# Side-chain swaps in a minibinder against an HTH hxlR-type domain-containing protein

The starting design was a 63-residue minibinder that laid its first helix across the target, an HTH hxlR-type domain-containing protein, with support from its third helix. All structures and outcomes described here are predictions from a model, and real binding may differ.

Target sequence: MSAADSTPGSGEQQDGCRTREVLDIVGDKWSLLVVRHLSQGPRRFTELKRAIDGISQRMLTVTLRGLERDGILTRTVRNVMPPHVSYELTPMGRTLRQATAPLLEWSIEHLAHIDAARASYDARDRAPH

Starting binder: PIDPSEDPDFLEFFAAFYDEFLKKDPEFKKIVEEPDKEGYDREMYVLYEYYLNYLKTGKLIIQ

Computed backbone of the complex, before any changes:
């Protein structure tokens, strides 16, 4: 018997499994970068902050909590002095990493082409007078 | 002056006790629910004081 099937869990409008909500995860650059770094093994908060160029403490915190809420990672606190926290992908999180890895590889492979296209586009707006 | 976001030991403390701050510090809960950058930065200094006291006493005391 499942008591978890009672009234409020999913609300009438939004299920956590809707396709648009999943696409929001993959459309968030910080989430994908966190998942990539965690694919190499558990990481501490400060290791992630150092590894992800340009991320602020606030943004990393928000990103990690969202991923934890969505079941993509787990968080473990170590009771040492000073304390530290470790993050690790769940099995589902590892499947998300596998699903999105080609996208990140594509981005790296084509970055130089994208930079050139941007420069050409921007030059049209800055022609000398 | 020291920016709390640049102290890695504070950052680990913050990450480790985040849920305690949400439960026990109404101002932190408020700024997480309705974010505003200036309020967030001010609250980080409040949490930094909790951290300094934690280093001295070994206990997390939230007022």
């Amino acid at each position: 018997m499942s008591a978890a099937d009672s009234t409020p869990g999913s609300g009438e409008q939004q299920d956590g499994c809707r396709t648009r909500e999943v696409l929001d995860i993959v459309g968030d650059k910080w989430s994908l970068l966190v998942v990539r770094h965690l694919s190499q093994g558990p990481r501490r908060f400060t290791e992630l902050k150092r590894a992800i160029d340009g991320i602020s403490q606030r943004m990393l915190t928000v990103t990690l909590r969202g991923l934890e809420r969505d079941g993509i990672l787990t968080r473990t606190v170590r009771n040492v002095m000073p304390p530290h926290v470790s993050y690790e992908l769940t099995p589902m999180g590892r499947t998300l990493r596998q699903a999105t890895a080609p996208l990140l590889e594509w981005s790296i492979e084509h970055l130089a082409h994208i930079d050139a296209a941007r420069a050409s586009y921007d030059a049209r707006d800055r022609a000398p007078h | 002056p020291i920016d709390p976001s640049e102290d890695p030991d504070f950052l680990e403390f913050f990450a480790a006790f985040y849920d305690e701050f949400l439960k026990k510090d109404p101002e932190f809960k408020k700024i997480v629910e309705e974010p505003d950058k200036e309020g967030y930065d001010r609250e980080m200094y409040v949490l930094y004081e909790y951290y300094l006291n934690y280093l001295k006493t070994g206990k997390l005391i939230i007022q």

On the binder's first helix, L11 and A15 lay against target F45, while E12 reached target R44 and T46. Farther along, binder Y18 and D19 met target R65. From the third helix, binder Y40 touched target Q57 and R58, and binder Y54 rested on a target loop at M81 and P83. Each step made one swap in the parent, the best design up to that point.

## Step 1: P8D

Binder P8, early in the first helix, only grazed target T46. With aspartate in its place the design ranked higher and became the parent. D8 sat against T46 and formed a salt bridge with target R50. The gain could have come from that charge pair or from freeing the backbone of proline's constraints, and this step could not separate the two.

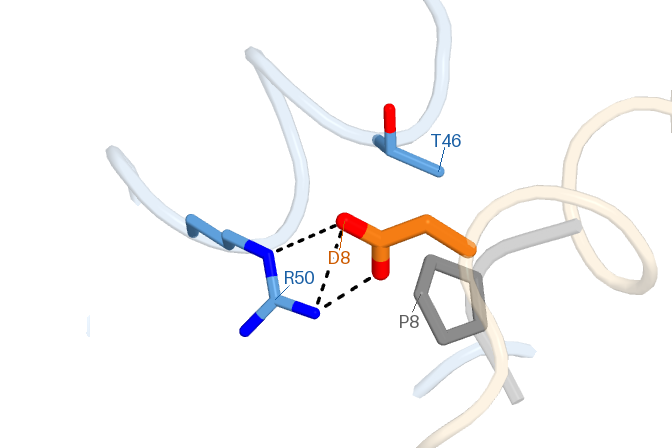
P8D beside target T46 and R50, with the old side chain in gray, the new one in orange and target residues in blue. Throughout, dashed lines are the polar contacts of just the one model drawn; the discussion ignores those that don't recur across predictions.

## Step 2: Y54F

Binder Y54, on the third helix, lay against target M81 and P83. The swap to phenylalanine removed only its hydroxyl. Predicted affinity decreased, and tyrosine was kept. F54 still touched both loop residues, but binder F13 lost contact with target P83, and binder Y40 lost its hydrogen bond and packing with target Q57. The hydroxyl may therefore have helped set how the helices sat on the target.

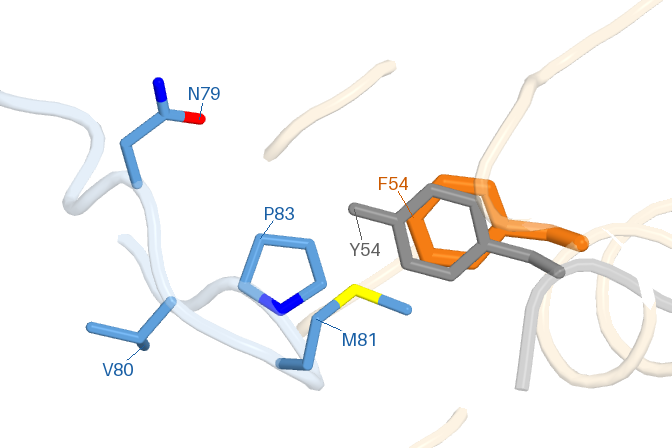
Y54F with target N79, V80, M81 and P83.

## Step 3: F14Y

This swap added a hydroxyl to binder F14, a first-helix residue touching target Q57 and T61. The variant ranked lower and was set aside. Y14 retained T61 but lost Q57, and binder Y40 also stopped resting against Q57. The longer, more polar ring probably fitted less well where the two binder helices met that glutamine.

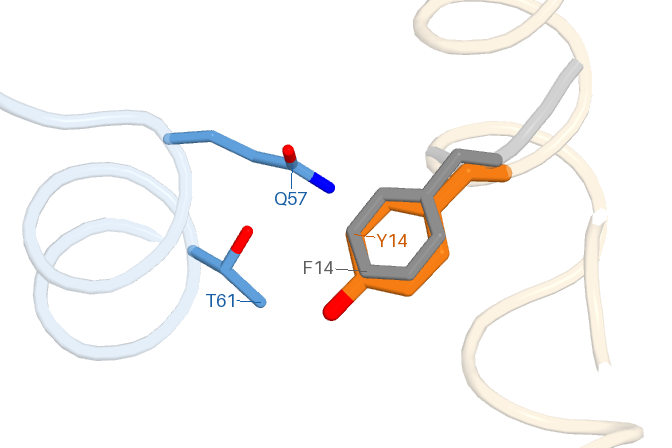
F14Y next to target Q57 and T61.

## Step 4: Y18E

Binder Y18, which lay across target T61 and R65 from the first helix, was changed to glutamate. By the model, the result was far less likely to bind, so the parent stood. E18 formed a salt bridge with R65, but binder D19 lost its own bridge to that arginine and the ring's packing disappeared. The new acid apparently competed with its neighbor, giving up nonpolar surface for a pairing the binder already had.

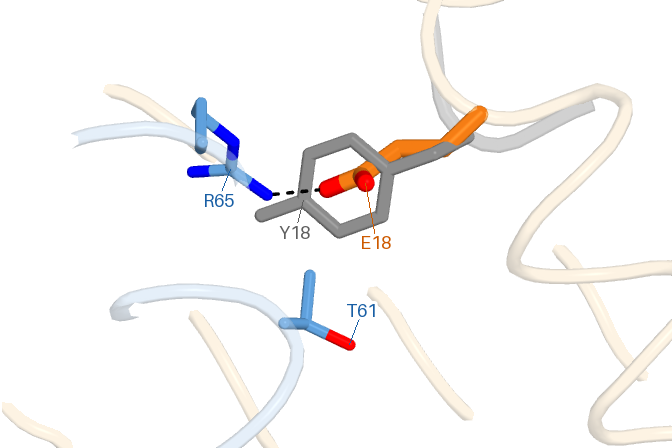
Y18E with target T61 and R65.

## Step 5: E12G

Binder E12, in the first helix, fitted against target R44, T46 and H84. It formed a salt bridge with R44 and hydrogen bonds to the T46 side chain and the backbone of target T46 and V85. Replacing it with glycine made the design rank far worse, and the swap was dropped. The model could no longer place the binder reliably. Removing the side chain likely took away a central polar anchor, and glycine may also have weakened the helix.

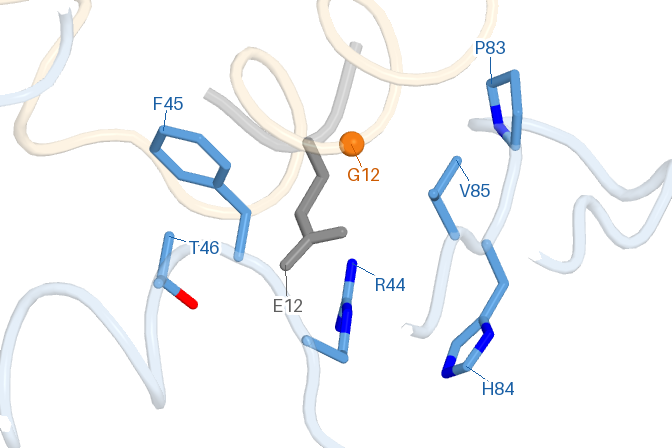
E12G among target R44, F45, T46, P83, H84 and V85.

## Step 6: L11R

Arginine replaced binder L11, a first-helix residue nestled among target F45, T46, K49 and Q57. Predicted affinity decreased sharply, and leucine stayed. No dependable bound arrangement emerged. A plausible reason is that the swap removed nonpolar cover from F45 while bringing a positive charge close to K49.

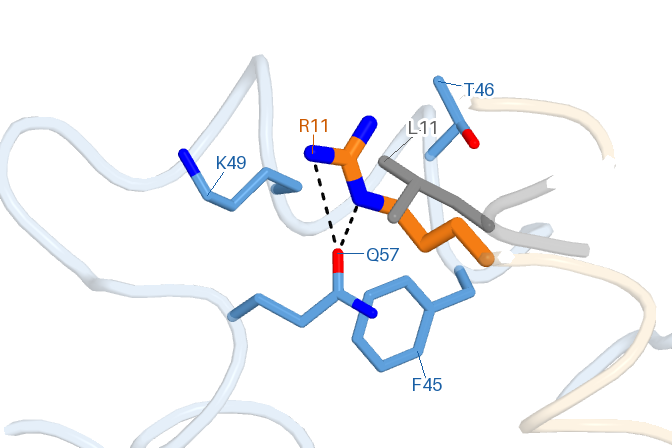
L11R with target F45, T46, K49 and Q57.

## Step 7: P35D

Binder P35, in the loop before the third helix, rested against target R58. The aspartate variant ranked better and became the parent, now carrying P8D and P35D. D35 made a salt bridge with R58, which likely suited the arginine better than contact with an uncharged ring. Binder K37 also came against R58, bringing like charges close together, a cost the nearby aspartate may have offset.

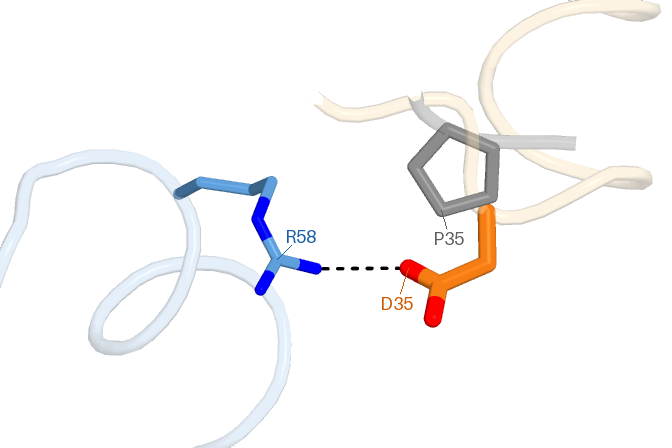
P35D beside target R58.

## Step 8: A15K

Binder A15, in the first helix, touched target F45 and V85, and its backbone made a hydrogen bond with target R75. With lysine there, the design ranked far lower and was discarded. The predicted placement was too uncertain to read new contacts from. Lysine probably pushed a positive charge into a partly nonpolar site already bordered by arginine.

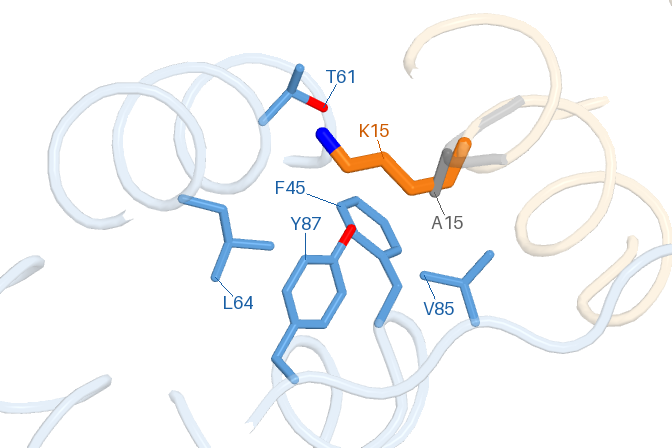
A15K amid target F45, T61, L64, V85 and Y87.

## Step 9: E12D

In the current parent, binder E12 paired with target R44, touched target T46 and H84, and hydrogen-bonded to the T46 side chain and the target backbone at F45, T46 and V85. Aspartate offered the same charge on a chain one carbon shorter. The variant ranked far worse, and glutamate was retained.

D12 kept the R44 salt bridge and the H84 contact but none of those hydrogen bonds. Elsewhere, binder L11 lost target K49, and binder D35 lost its bridge to target R58. Charge alone was evidently not enough, and the acid seemed to need glutamate's reach to meet the target backbone.

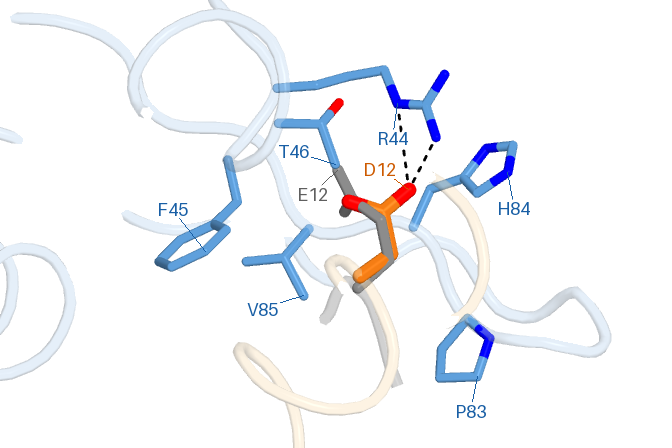
E12D with target R44, F45, T46, P83, H84 and V85.

## Step 10: A15Q

Glutamine replaced binder A15, whose methyl group lay against target F45 and V85. Predicted affinity increased, and A15Q joined P8D and P35D in the parent. Q15 preserved both contacts and the backbone hydrogen bond to target R75, and it added a hydrogen bond to target T61, which binder F14 no longer touched. The site thus had room for a longer side chain, suggesting that lysine's difficulty had been its charge more than its size.

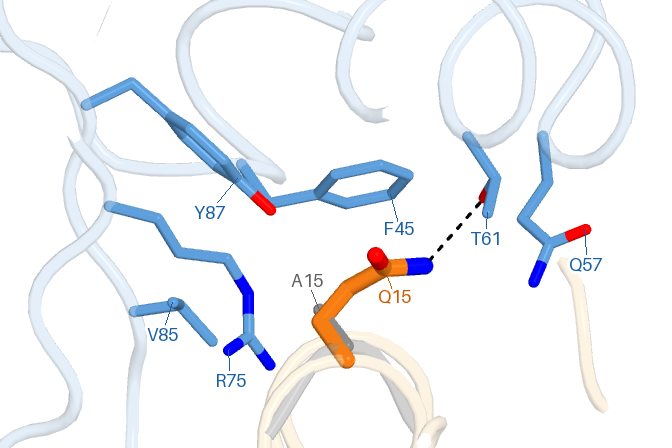
A15Q among target F45, Q57, T61, R75, V85 and Y87.

## Step 11: L11K

Binder L11, still surrounded by target F45, T46, K49 and Q57, was changed to lysine. The model judged this design much less likely to bind, and it was not carried forward. As with arginine, the binder's position on the target became uncertain. Together the two swaps suggested that this patch, an aromatic ring beside a lysine, suited a nonpolar partner and resisted a positive one.

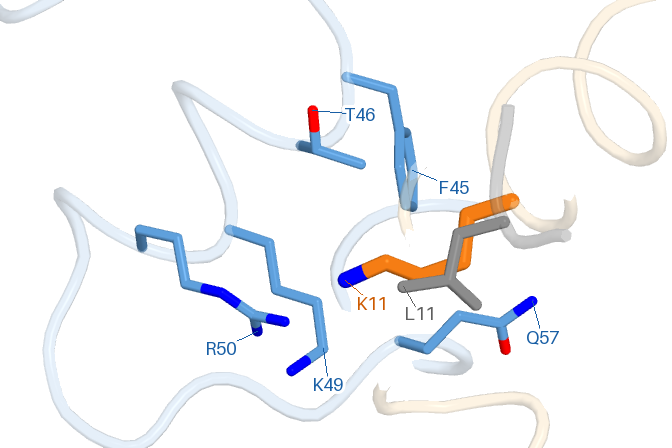
L11K, with the variant laid onto the earlier design's pose, near target F45, T46, K49, R50 and Q57.

## Step 12: E43H

Binder E43 sat on the third helix without a consistent partner on the target. A histidine there left the ranking about the same, and the parent was kept. H43 did not engage the target either, so the position probably contributed little to the interface.

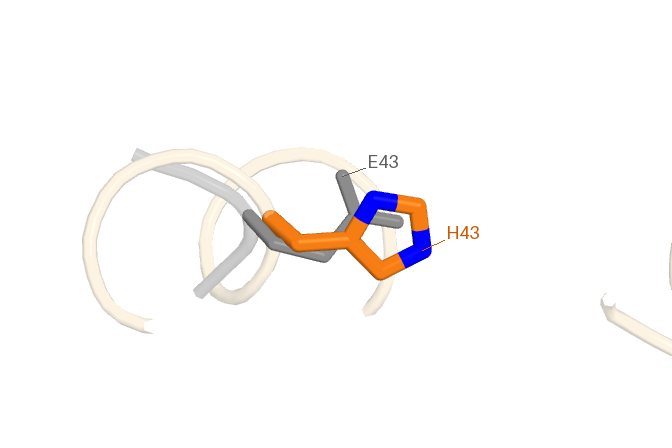
E43H, with no target residue close enough to be drawn.

## Step 13: G58Y

Binder G58, in the loop after the third helix, brushed target M81. Swapping it for tyrosine gave a design that ranked lower, so glycine remained. Y58 settled against M81, but binder D9 lost contact with target P82 and binder Y54 with target P83. The ring may have gained its contact by disturbing the fit along the rest of that target loop, or the binder's own loop may have needed glycine's flexibility.

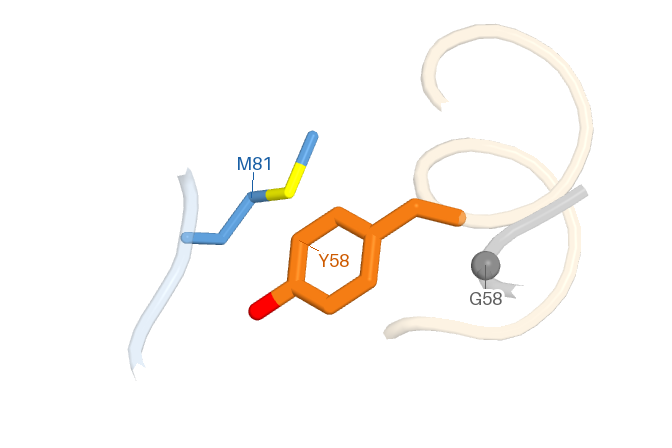
G58Y beside target M81.

## Step 14: E6R

Binder E6, in the loop before the first helix, had no lasting contact with the target. Arginine reversed its charge. Predicted affinity decreased greatly, and the swap was rejected. R6 also lacked a regular partner, so direct contacts did not explain the result. Longer-range repulsion from the arginine-rich target site was one possibility.

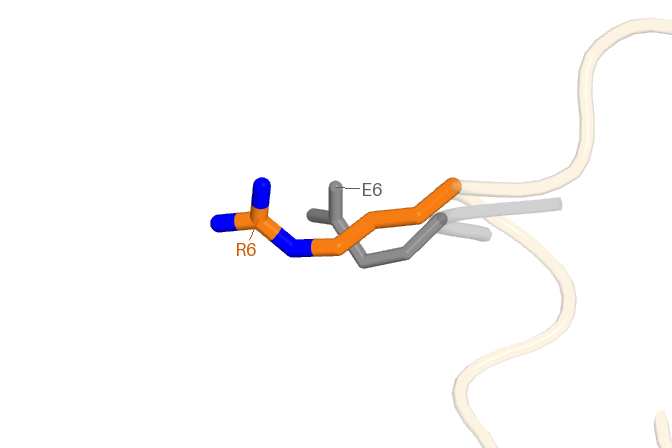
E6R, with the old binder laid onto the new pose and no target residue near enough to be drawn.

## Step 15: G58A

This swap added a methyl group to binder G58, at the edge of target M81. The variant ranked far lower and the parent stood. A58 made no consistent contact with the target, and binder Y54 again lost target P83. Since both a small and a large side chain had fared worse, the loop probably relied on a backbone shape that glycine adopts most easily. Tyrosine's contact with M81 may have repaid part of that cost.

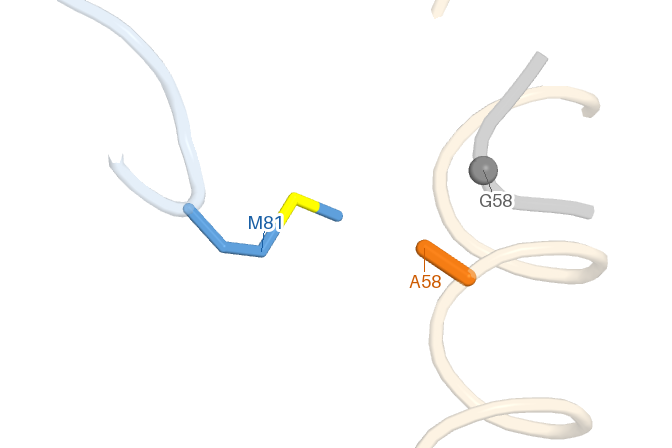
G58A near target M81.

## Step 16: Y54T

Threonine, a short side chain with a hydroxyl, replaced binder Y54 where it met target M81 and P83. The design was less likely to bind, by the model, and was set aside. T54 no longer held either residue, presumably for lack of reach. Taken with Y54F, this suggested that the position benefited from both the ring and the hydroxyl at its tip.

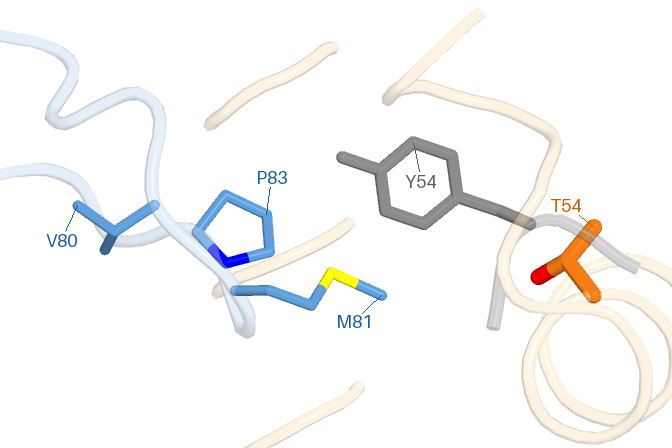
Y54T with target V80, M81 and P83.

## Step 17: Y18L

Binder Y18, lying over target T61 and R65, was changed to leucine. Predicted affinity was essentially unchanged, and the parent kept its tyrosine. L18 made only glancing contact with target T61 and R75. The ring thus appeared dispensable, and the large loss with Y18E more likely reflected a negative charge taking the place of an uncharged, hydrophobic side chain.

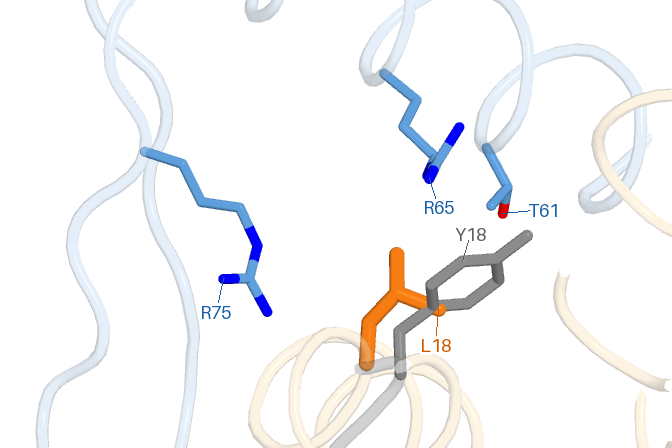
Y18L alongside target T61, R65 and R75.

## Step 18: D8A

Binder D8 touched target T46 and formed a salt bridge with target R50. With alanine there, the design ranked about level with the parent, which was retained. A8 kept the T46 contact without the bridge. This implied that the gain from P8D may have owed more to replacing proline and settling against T46 than to the charge pair.

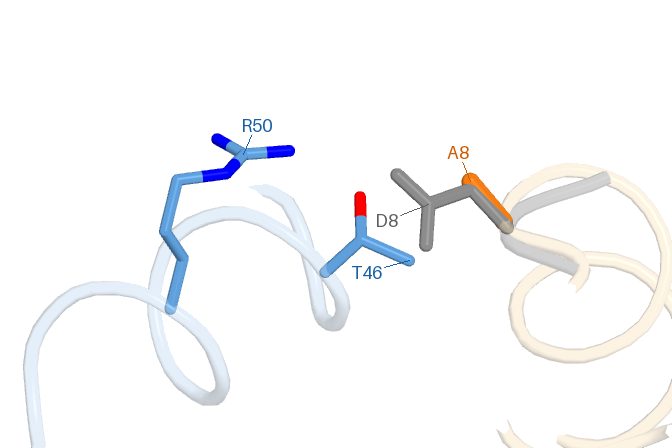
D8A beside target T46 and R50.

## The design with P8D, A15Q and P35D

The best design carried P8D, A15Q and P35D. It ranked far higher than the start, and its interface was predicted with confidence.

Final binder: PIDPSEDDDFLEFFQAFYDEFLKKDPEFKKIVEEDDKEGYDREMYVLYEYYLNYLKTGKLIIQ

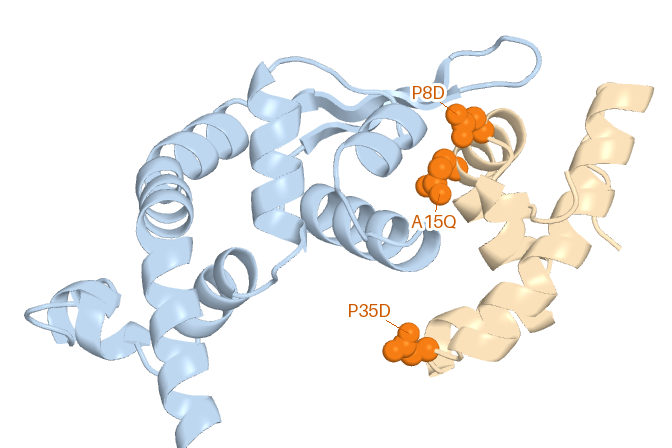
The whole final complex, with the target in pale blue, the binder in pale orange and the side chains changed by P8D, A15Q and P35D as orange spheres.

## What the predictions favored against this target

The modelled interface centered on binder positions 11, 12 and 15 of the first helix. The predictions favored nonpolar leucine at 11 against target F45, and glutamate at 12, long enough to pair with target R44 while reaching the target backbone. At 15 they favored neutral glutamine, which covered target F45 and V85 and hydrogen-bonded to target T61.

Around this core, phenylalanine was preferred to tyrosine at binder position 14, position 18 accepted tyrosine or leucine, and position 8 accepted aspartate or alanine in place of proline. Beyond the first helix, the model favored aspartate at binder position 35 opposite target R58, tyrosine at 54 against target M81 and P83, and glycine at 58 in the adjoining binder loop.

The predictions argued against positive charge at binder positions 6, 11 and 15, a shorter side chain at 12 or 54, and an added side chain at 58. Although the target site was rich in arginine, they did not favor an acid at binder position 18, where it merely took over a neighbor's salt bridge.